The target is small ribosomal subunit protein uS2 from the Patescibacteria group, possibly one domain of it: MREVTLEEMLKRGVHFGHRESRWHPKMKPYIHTLRQGIHIINLERTLECLHTAYDFLKQQASEGKVILFVGTKRQAQKLIRDAAERVETPFITERWIGGTLTNFVTIVKLIRKLKQLRSARERGDLQKYTKKEQLGFTQEIEHLEHLIGGIERLDKTPDVIFVADTKQDSLAIEEARKLHIPRVAIVDTNANPELVDYPIPANDDAVSSLELIISLMAEAVEEGKKLFSQKPVDAGVIASTDDHKDKMHTASAKLDKIEKIPV

The starting design is an 88-residue minibinder: MLTREERRKAYRLEKFLEVAEELLEQFLEERDEAREEIEEIVEEAGDLSEEEKEELREELWDGFYDEWEELMMETYDELEEELDREEQ

Computed backbone of the complex, before any changes:
């Protein structure tokens, strides 16, 4: 993880608790102080949690696991979409459909419908319908693209979810819990951190706070995917010197010139 | 005993925390003033439904927090520039 200073987190307002909401008692270990109804988050704890969450996402991605990015709050939508598209991971930003995880079969049907409608349009098969009907098909395609376009590449439930606001997208958290899918999430002072496997105590309203955390989580996934793409698919038998044989045997995921920097 | 680099970092953090304290006190005062102004604006919008009043309230609060975020970032930018000049 790149260096993140307390000064950067202060400047981005990471420490400002939720606006005027009542705090959640389970957030007490992450709170530094209370000032006139504003809970100030302990940024040293935030930094520790960022490192832990970063390492987890990187490790999961390095094993080829799929991470779903979720953020339907207005301030997070563009940040999540841009980050997820850059690192090529599934995302949801419009709204969370109940049953997206717990009833994934319904999502698969919507994805198939979207693909069928696009294909029919491209082949010209929709030309036989009236202009009104063609408009209806175009509107349906646009609706489906907004709703499920970010998860179109999913062929099974994701292995991990990252959620930018646990209160806004509480249903995503609940569904992931039922399926035992690990949850990484930004947890503001009004949310229950015990519902999340890797909580990141932070301000979830300020764009600059969200941008820092979302970009770090995307960087973790990107680094993990690079490590995964460097793993050999199968190791054939190599008739070579003992040095080469030993390196081929032990060098599957450690092939790179490596950890040049033992920091 | 702290090294020179450790003393430099500690001094910068101390200044950030002093500014953070000042910004928090300013925020609390301006929030209380904004609350009164926002409720007056919403109350004077007698033509709006209760749902429309709630939407207006949310929009006005979003504006307040957006302006506050900009002020906070500008304040820290100025602090960083001052600290950088002092270290030369």
């Amino acid at each position: 993880m790149r260096e993140v200073t307390l000064e950067e987190m202060l400047k981005r307002g990471v420490h400002f608790g939720h606006r005027e909401s009542r705090w959640h008692p389970k957030m007490k270990p992450y709170i530094h102080t209370l000032r006139q109804g504003i809970h100030i988050i302990n940024l040293e704890r935030t930094l520790e949690c960022l490192h832990t969450a970063y390492d987890f996402l990187k490790q999961q991605a390095s094993e080829g696991k799929v991470i779903l990015f979720v953020g339907t709050k207005r301030q997070a939508q563009k940040l999540i979409r841009d980050a997820a598209e850059r690192v090529e991971t599934p995302f949801i930003t419009e709204r969370w459909i109940g049953g997206t995880l717990t009833n994934f079969v319904t999502i698969v049907k919507l994805i198939r419908k979207l693909k069928q409608l696009r294909s029919a349009r491209e082949r010209g098969d929709l030309q036989k319908y009236t202009k009104k009907e063609q408009l209806g098909f175009t509107q349906e395609i646009e609706h489906l693209e907004h709703l499920i376009g970010g998860i179109e590449r999913l062929d099974k439930t994701p292995d991990v979810i990252f959620v930018a606001d646990t209160k806004q997208d509480s249903l995503a958290i609940e569904e992931a819990r039922k399926l035992h899918i690990p949850r990484v999430a930004i947890v503001d002072t009004n949310a229950n951190p015990e519902l999340v496997d890797y909580p990141i105590p932070a301000n979830d309203d300020a764009v600059s706070s969200l941008e820092l955390i979302i970009s770090l989580m995307a960087e973790a996934v990107e680094e993990g995917k690079k490590l995964f793409s460097q793993k050999p698919v199968d190791a054939g038998v190599i008739a070579s010197t003992d040095d080469h044989k030993d390196k081929m045997h032990t060098a599957s995921a450690k092939l790179d010139k490596i950890e040049k920097i033992p920091v | 005993m702290l090294t020179r680099e450790e003393r430099r970092k500690a001094y910068r953090l101390e200044k950030f925390l002093e500014v953070a304290e000042e910004l928090l006190e300013q925020f609390l005062e301006e929030r209380d003033e904004a609350r009164e102004e926002i409720e007056e604006i919403v109350e004077e919008a007698g033509d709006l439904s209760e749902e429309e009043k709630e939407e207006l309230r949310e929009e006005l609060w979003d504006g307040f927090y957006d302006e506050w975020e900009e002020l906070m970032m500008e304040t820290y930018d100025e602090l960083e520039e001052e600290l950088d000049r002092e270290e030369q």

The site on the target includes helical residues L6, E7, L10, K11 and R12, a loop running through G13, F16 and R19, and R35, Q36 and I38 in and beside strands. R74, Q75 and the stretch from A206 to S208 complete it. It offers both hydrophobic patches and many positive charges. The binder meets it with two helices: helix 1 lies against target L6, E7, F16 and the region around R35, while helix 2 faces target L10, K11, R19, R74 and S208.

All structures and binding outcomes here come from computation, not from measurement. Each round mutates the template, meaning the best design so far, and is judged against it. Mutations are always in the binder, and only those that improve on the template are carried forward.

Problem, round 1. Does Y76→T enhance binding of the binder to the target?

Solution. No, it is predicted to reduce binding greatly. In the template, Y76 on helix 2 rests against target L10 and K11. With threonine, the model finds no reliable way to place the binder. A tyrosine ring can cover a leucine and the hydrocarbon stem of a lysine, and the short threonine probably cannot reach far enough.

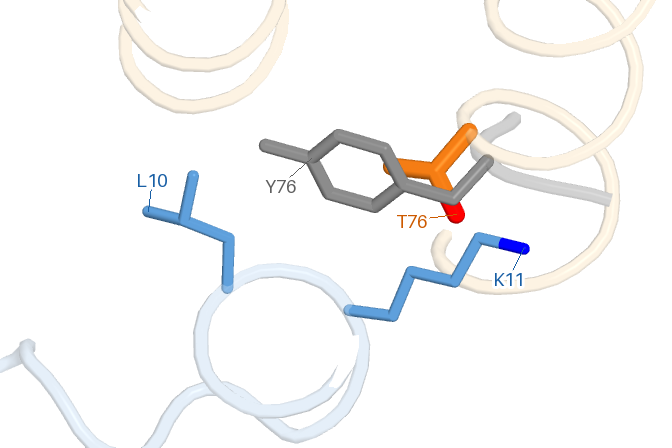
Y76→T beside target L10 and K11, with the old side chain in gray, the new one in orange and target residues in blue. Dashes in these pictures mark polar contacts in a single prediction; the text follows the consensus of the predictions, so the two can differ.

Problem, round 2. Suppose R12→Y were present. Would this design become a poorer binder?

Solution. Yes, a poorer one, by prediction. Position 12 on helix 1 only grazes target E7, whether it holds arginine or tyrosine. Farther away, binder E69 loses a hydrogen bond to target S208. Removing a positive charge near E7 may contribute, but the local contacts do not explain the result.

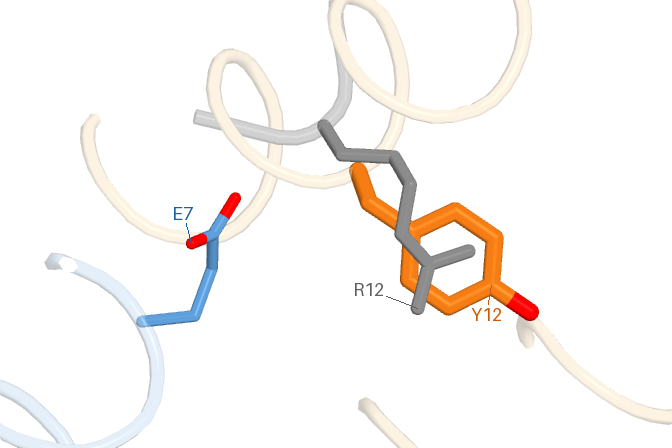
R12→Y beside target E7.

Problem, round 3. Rate E69→G as a modification to the binder's binding.

Solution. Harmful, according to the model. E69 on helix 2 lies against target A206 and hydrogen-bonds to S208, including its backbone. Glycine keeps none of this. Binder M73 gains contact with target K11, but binder L13 loses its backbone hydrogen bond to target E7, and binder R35 its salt bridge to target E20. The missing carboxylate is a likely cause, and glycine may also loosen the helix.

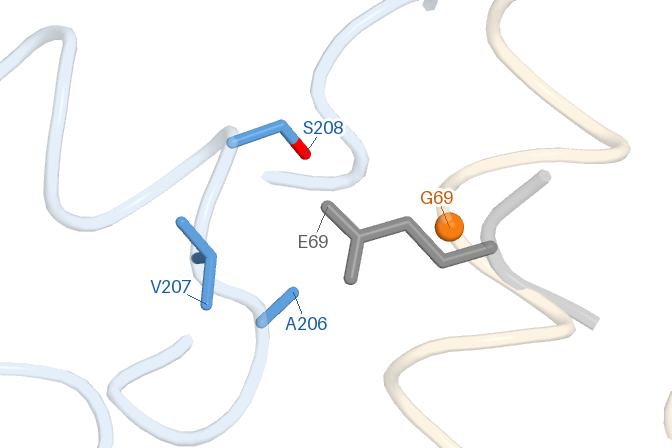
E69→G beside target A206, V207 and S208.

Problem, round 4. Does R35→W enhance the binder's hold on the target?

Solution. No, predicted binding falls sharply. Binder R35 on helix 1 forms a salt bridge with target E20, and the tryptophan variant has no trustworthy bound structure. Tryptophan cannot pair with a charge, and its bulk may be hard to accommodate here. This round cannot separate the two effects.

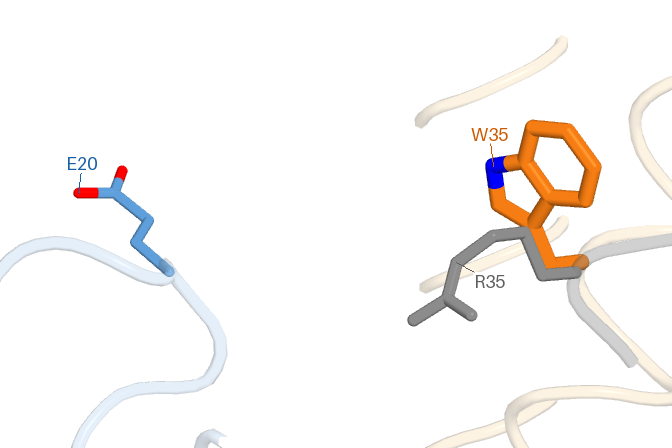
Binder R35→W beside target E20.

Problem, round 5. Suppose R31→M were present. Would the design bind more poorly?

Solution. Yes, it is expected to bind far more poorly. R31 on helix 1 leans on target E20, forms a salt bridge with it and hydrogen-bonds to the backbone of target Q36. The methionine variant cannot be docked with confidence. Methionine preserves much of arginine's length, so the loss of the charged, hydrogen-bonding tip is the likely trouble.

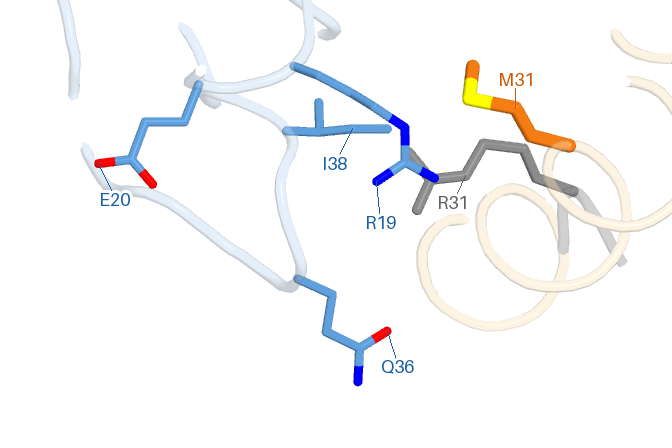
R31→M among target R19, E20, Q36 and I38.

Problem, round 6. Rate F16→L as a change to the binder.

Solution. Very harmful to predicted binding. Binder F16 on helix 1 sits against target E7, and with leucine no dependable binding arrangement emerges. Both side chains are hydrophobic, which suggests that the size or flat shape of the ring matters.

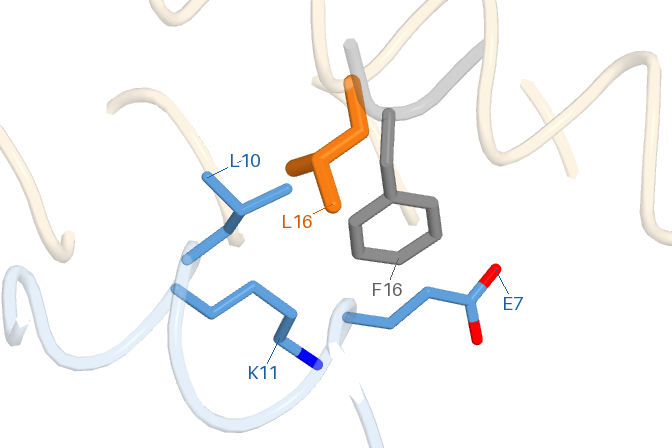
Binder F16→L near target E7, L10 and K11.

Problem, round 7. Does E80→R enhance binding to the target?

Solution. No, computed binding is much reduced. E80 on helix 2 forms a salt bridge with target K11, as does binder D77. After the charge reversal, the binder's placement becomes uncertain. Arginine probably turns an attraction to K11 into a repulsion.

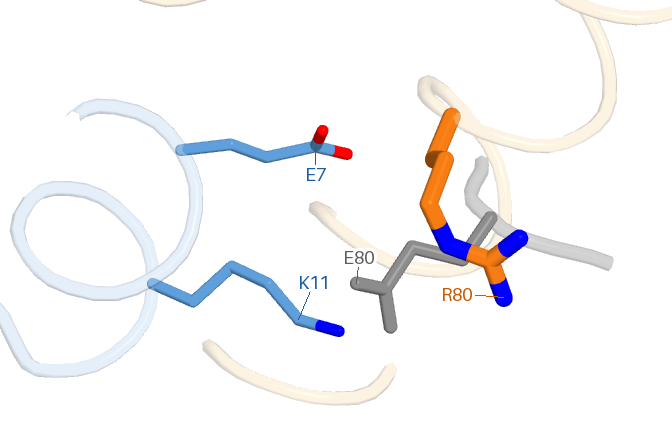
E80→R near target E7 and K11.

Problem, round 8. Suppose L24→M were present. Would this become a poorer binder?

Solution. No, it is predicted to be about as good as before. L24 on helix 1 nestles against target F16 and R35. Methionine keeps both contacts and also reaches target I40. Elsewhere, binder M72 settles against target G13, while binder R31 loses its salt bridge to target E20. One flexible hydrophobic side chain apparently substitutes for another without net gain, so the template keeps leucine.

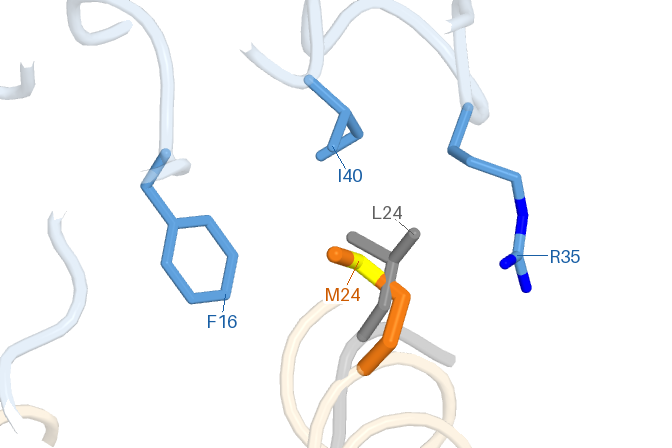
L24→M beside target F16, R35 and I40.

Problem, round 9. Rate M72→R as a modification to binding.

Solution. Beneficial, the model predicts. M72 on helix 2 only brushes target K11 and G13. Arginine hydrogen-bonds to the backbone of target K11 and R12, lies against G13 and forms another hydrogen bond with S208. Binder M73 also comes to rest on target K11.

A positive residue may seem an odd partner for lysine and arginine. However, backbone carbonyls near the end of a helix are often free to accept hydrogen bonds, and arginine probably exploits them here. M72→R enters the template.

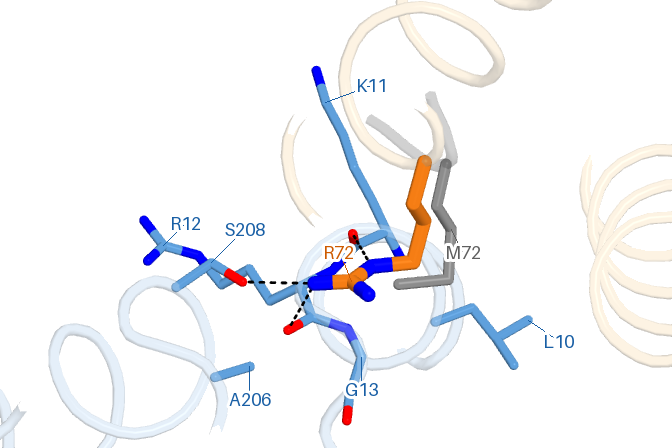
M72→R among target L10, K11, R12, G13, A206 and S208.

Problem, round 10. Does E25→D enhance binding of the binder?

Solution. No, predicted binding is essentially unaltered. E25 on helix 1 has no lasting contact with the target, whereas aspartate forms a salt bridge with target R35. Exposed salt bridges compete with water and often add little, which may be the case here. The template keeps E25.

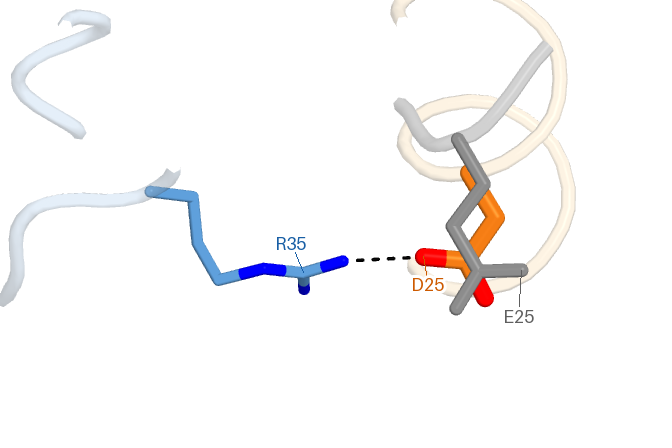
E25→D beside target R35.

Problem, round 11. Suppose F16→R were present. Would the design be a poorer binder?

Solution. Yes, a far poorer one in the model. Binder F16 lies on target E7, so arginine might seem to offer a salt bridge, yet no convincing complex results. As with leucine, the ring's packing is probably what is missed, and a complementary charge does not replace it.

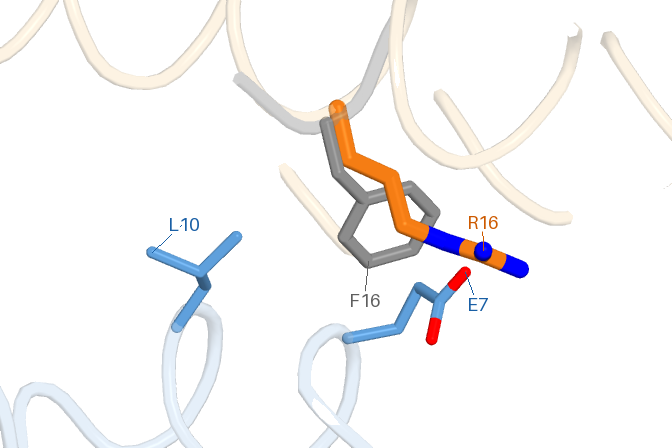
Binder F16→R near target E7 and L10, with the variant laid onto the template's pose.

Problem, round 12. Rate F16→N as a change to the binder.

Solution. Strongly harmful, by prediction. Asparagine still touches target E7, as phenylalanine does, so the contacts alone do not explain the drop. A small polar amide offers much less hydrophobic surface, again suggesting that this position needs the broad ring.

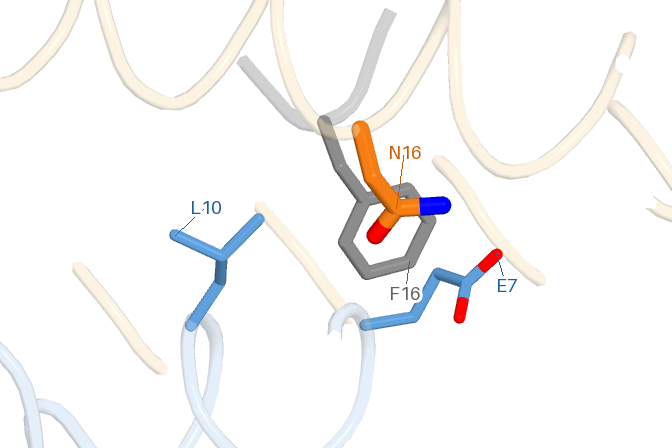
Binder F16→N near target E7 and L10.

Problem, round 13. Do F27→D and Y76→M together enhance binding?

Solution. No, they are expected to weaken it greatly. In the template, F27 on helix 1 meets target F16, and Y76 covers target L10 and K11. The double mutant has no reliably modelled position on the target. Aspartate brings a charge to a hydrophobic contact, and methionine lacks tyrosine's flat face. Either mutation, or both, could be responsible.

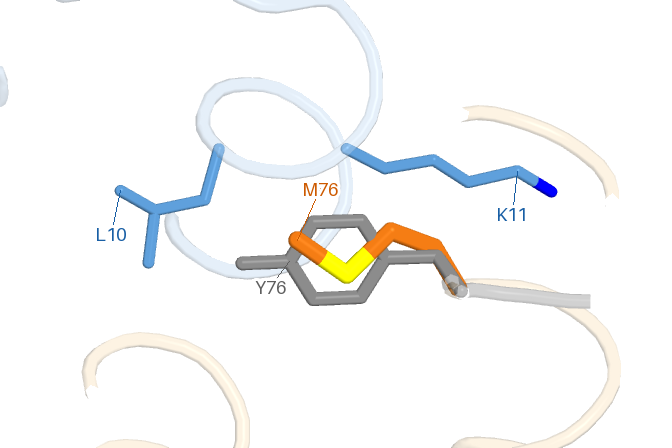
Y76→M beside target L10 and K11.

Problem, round 14. Suppose L28→V and E69→D were present. Would this become a poorer binder?

Solution. No, it is predicted to become a better one. On helix 1, valine keeps leucine's contact with target Q36. On helix 2, aspartate keeps the hydrogen bonds to target S208 and its backbone, but gives up glutamate's packing against A206 and V207 and its bond to the V207 backbone. Binder R72 gains contact with target R12, and binder M73 with target R12 and S208. Binder R35 loses its salt bridge to target E20, so that pairing appears dispensable in this design.

The shorter side chains may let helix 2 settle more snugly, though neither mutation can be credited alone. Both enter the template.

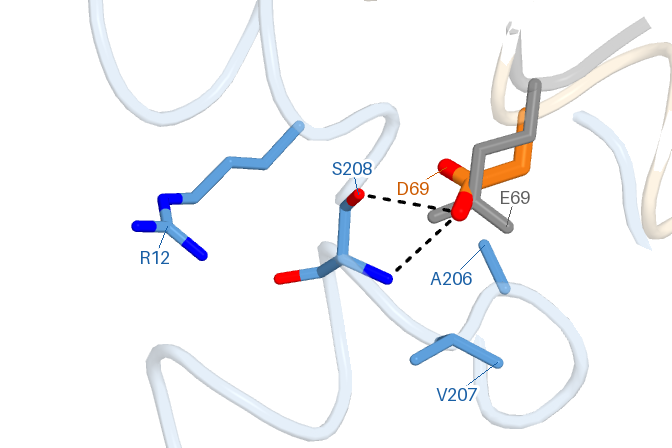
E69→D among target R12, A206, V207 and S208.

Problem, round 15. Rate L23→Y with R72→A as a modification to binding.

Solution. Very harmful, the model predicts. L23 on helix 1 scarcely reaches target F16, while R72 lies along target K11, R12 and G13 and hydrogen-bonds to the backbone of the first two. With both mutations, the binder finds no well-defined seat. Alanine cannot make those bonds, which fits round 9, but the bulkier tyrosine may also interfere.

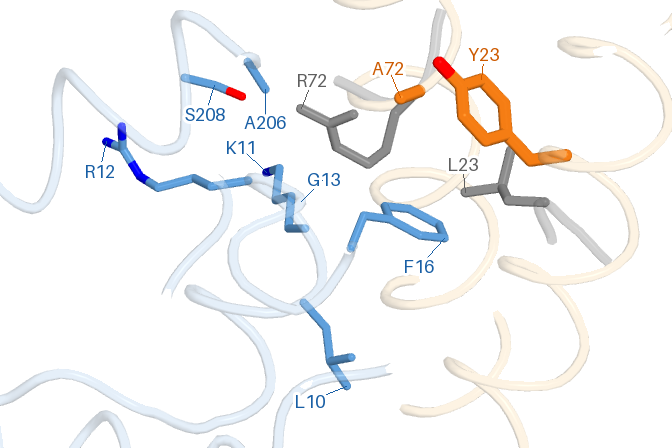
R72→A and L23→Y with target L10, K11, R12, G13, F16, A206 and S208.

Problem, round 16. Do L24→H and D62→Y together enhance binding?

Solution. No, computed binding is far weaker. Histidine keeps leucine's contacts with target F16, R35 and I38, and adds Q36 and a hydrogen bond to the backbone of target R35. On helix 2, tyrosine lies against target R74 and Q75 but forfeits the salt bridges from D62 to R19 and R74. Binder D66 also loses its bridge to R74.

New bridges from binder D32 to target R19 and binder E59 to target R74, plus packing of binder D69 on target S208, do not compensate. The cause could be the lost acid, a polar histidine in a hydrophobic patch, or both.

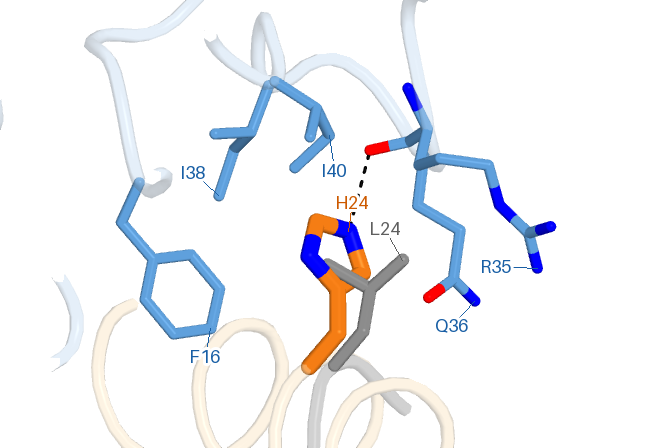
L24→H among target F16, R35, Q36, I38 and I40.

Problem, round 17. Suppose F16→V and F27→A were present. Would the design bind more poorly?

Solution. Yes, far more poorly, by prediction. Valine at binder position 16 still touches target E7 and adds L10. Alanine loses the contacts that F27 makes with target F16, G17 and I38. Binder L17 also leaves target L10, and binder R72 no longer presses on target R12. Removing both rings probably leaves helix 1 underpacked. Since other replacements of binder F16 fare badly on their own, the role of F27 remains unresolved.

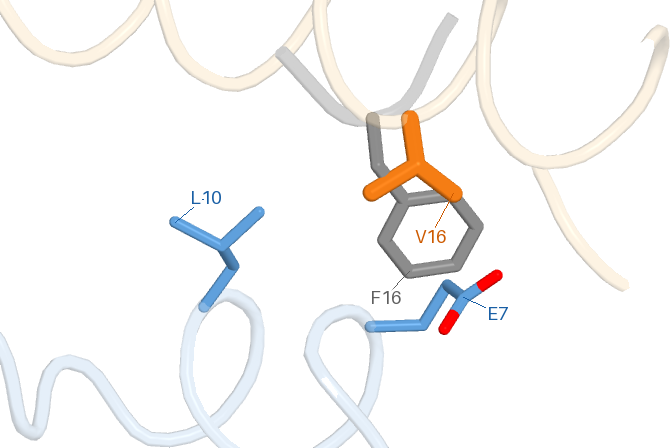
Binder F16→V beside target E7 and L10.

The best design overall is the template from round 14, which carries L28→V, E69→D and M72→R. It is predicted to bind far better than the starting design, with a confidently modelled interface.

Its sequence is: MLTREERRKAYRLEKFLEVAEELLEQFVEERDEAREEIEEIVEEAGDLSEEEKEELREELWDGFYDEWDELRMETYDELEEELDREEQ

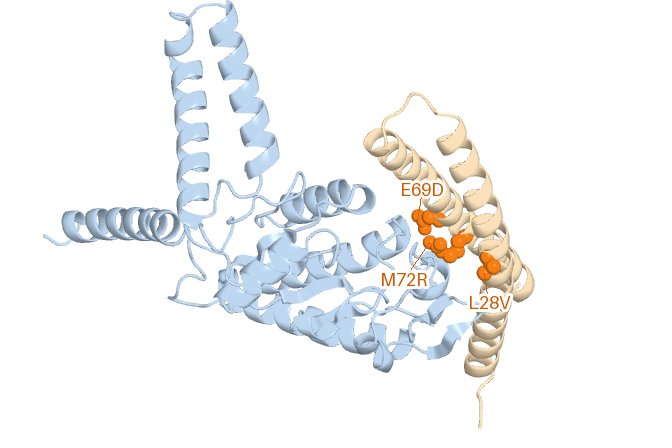
The whole final complex, with the target in pale blue, the binder in pale orange and side chains that differ from the start as orange spheres.

On helix 1, the predictions favor a hydrophobic face. Phenylalanine at binder position 16 is preferred over every replacement tried, and L13 and L17 flank it against target L6 and L10. Position 24 accepts leucine or methionine against target F16. F27 covers target F16, G17 and I38, and V28 meets Q36, although neither position is tested alone.

On helix 2, they favor tyrosine at 76 over target L10 and K11, arginine at 72 to reach the backbone of target K11 and R12, and an acid at 69 to hydrogen-bond with target S208. Acids also face the target's positive charges: binder D77 and E80 pair with K11, E58 and D62 with R19, D62 and D66 with R74, and E21 on helix 1 with target R35.

The predictions argue against shrinking the aromatic residues, reversing the charge at 80 or putting glycine at 69. They also disfavor the uncharged replacements tried for binder R12, R31 and R35, even though these arginines are not among the main contacts of the final interface. An extra contact or salt bridge is not by itself a sign of better predicted binding.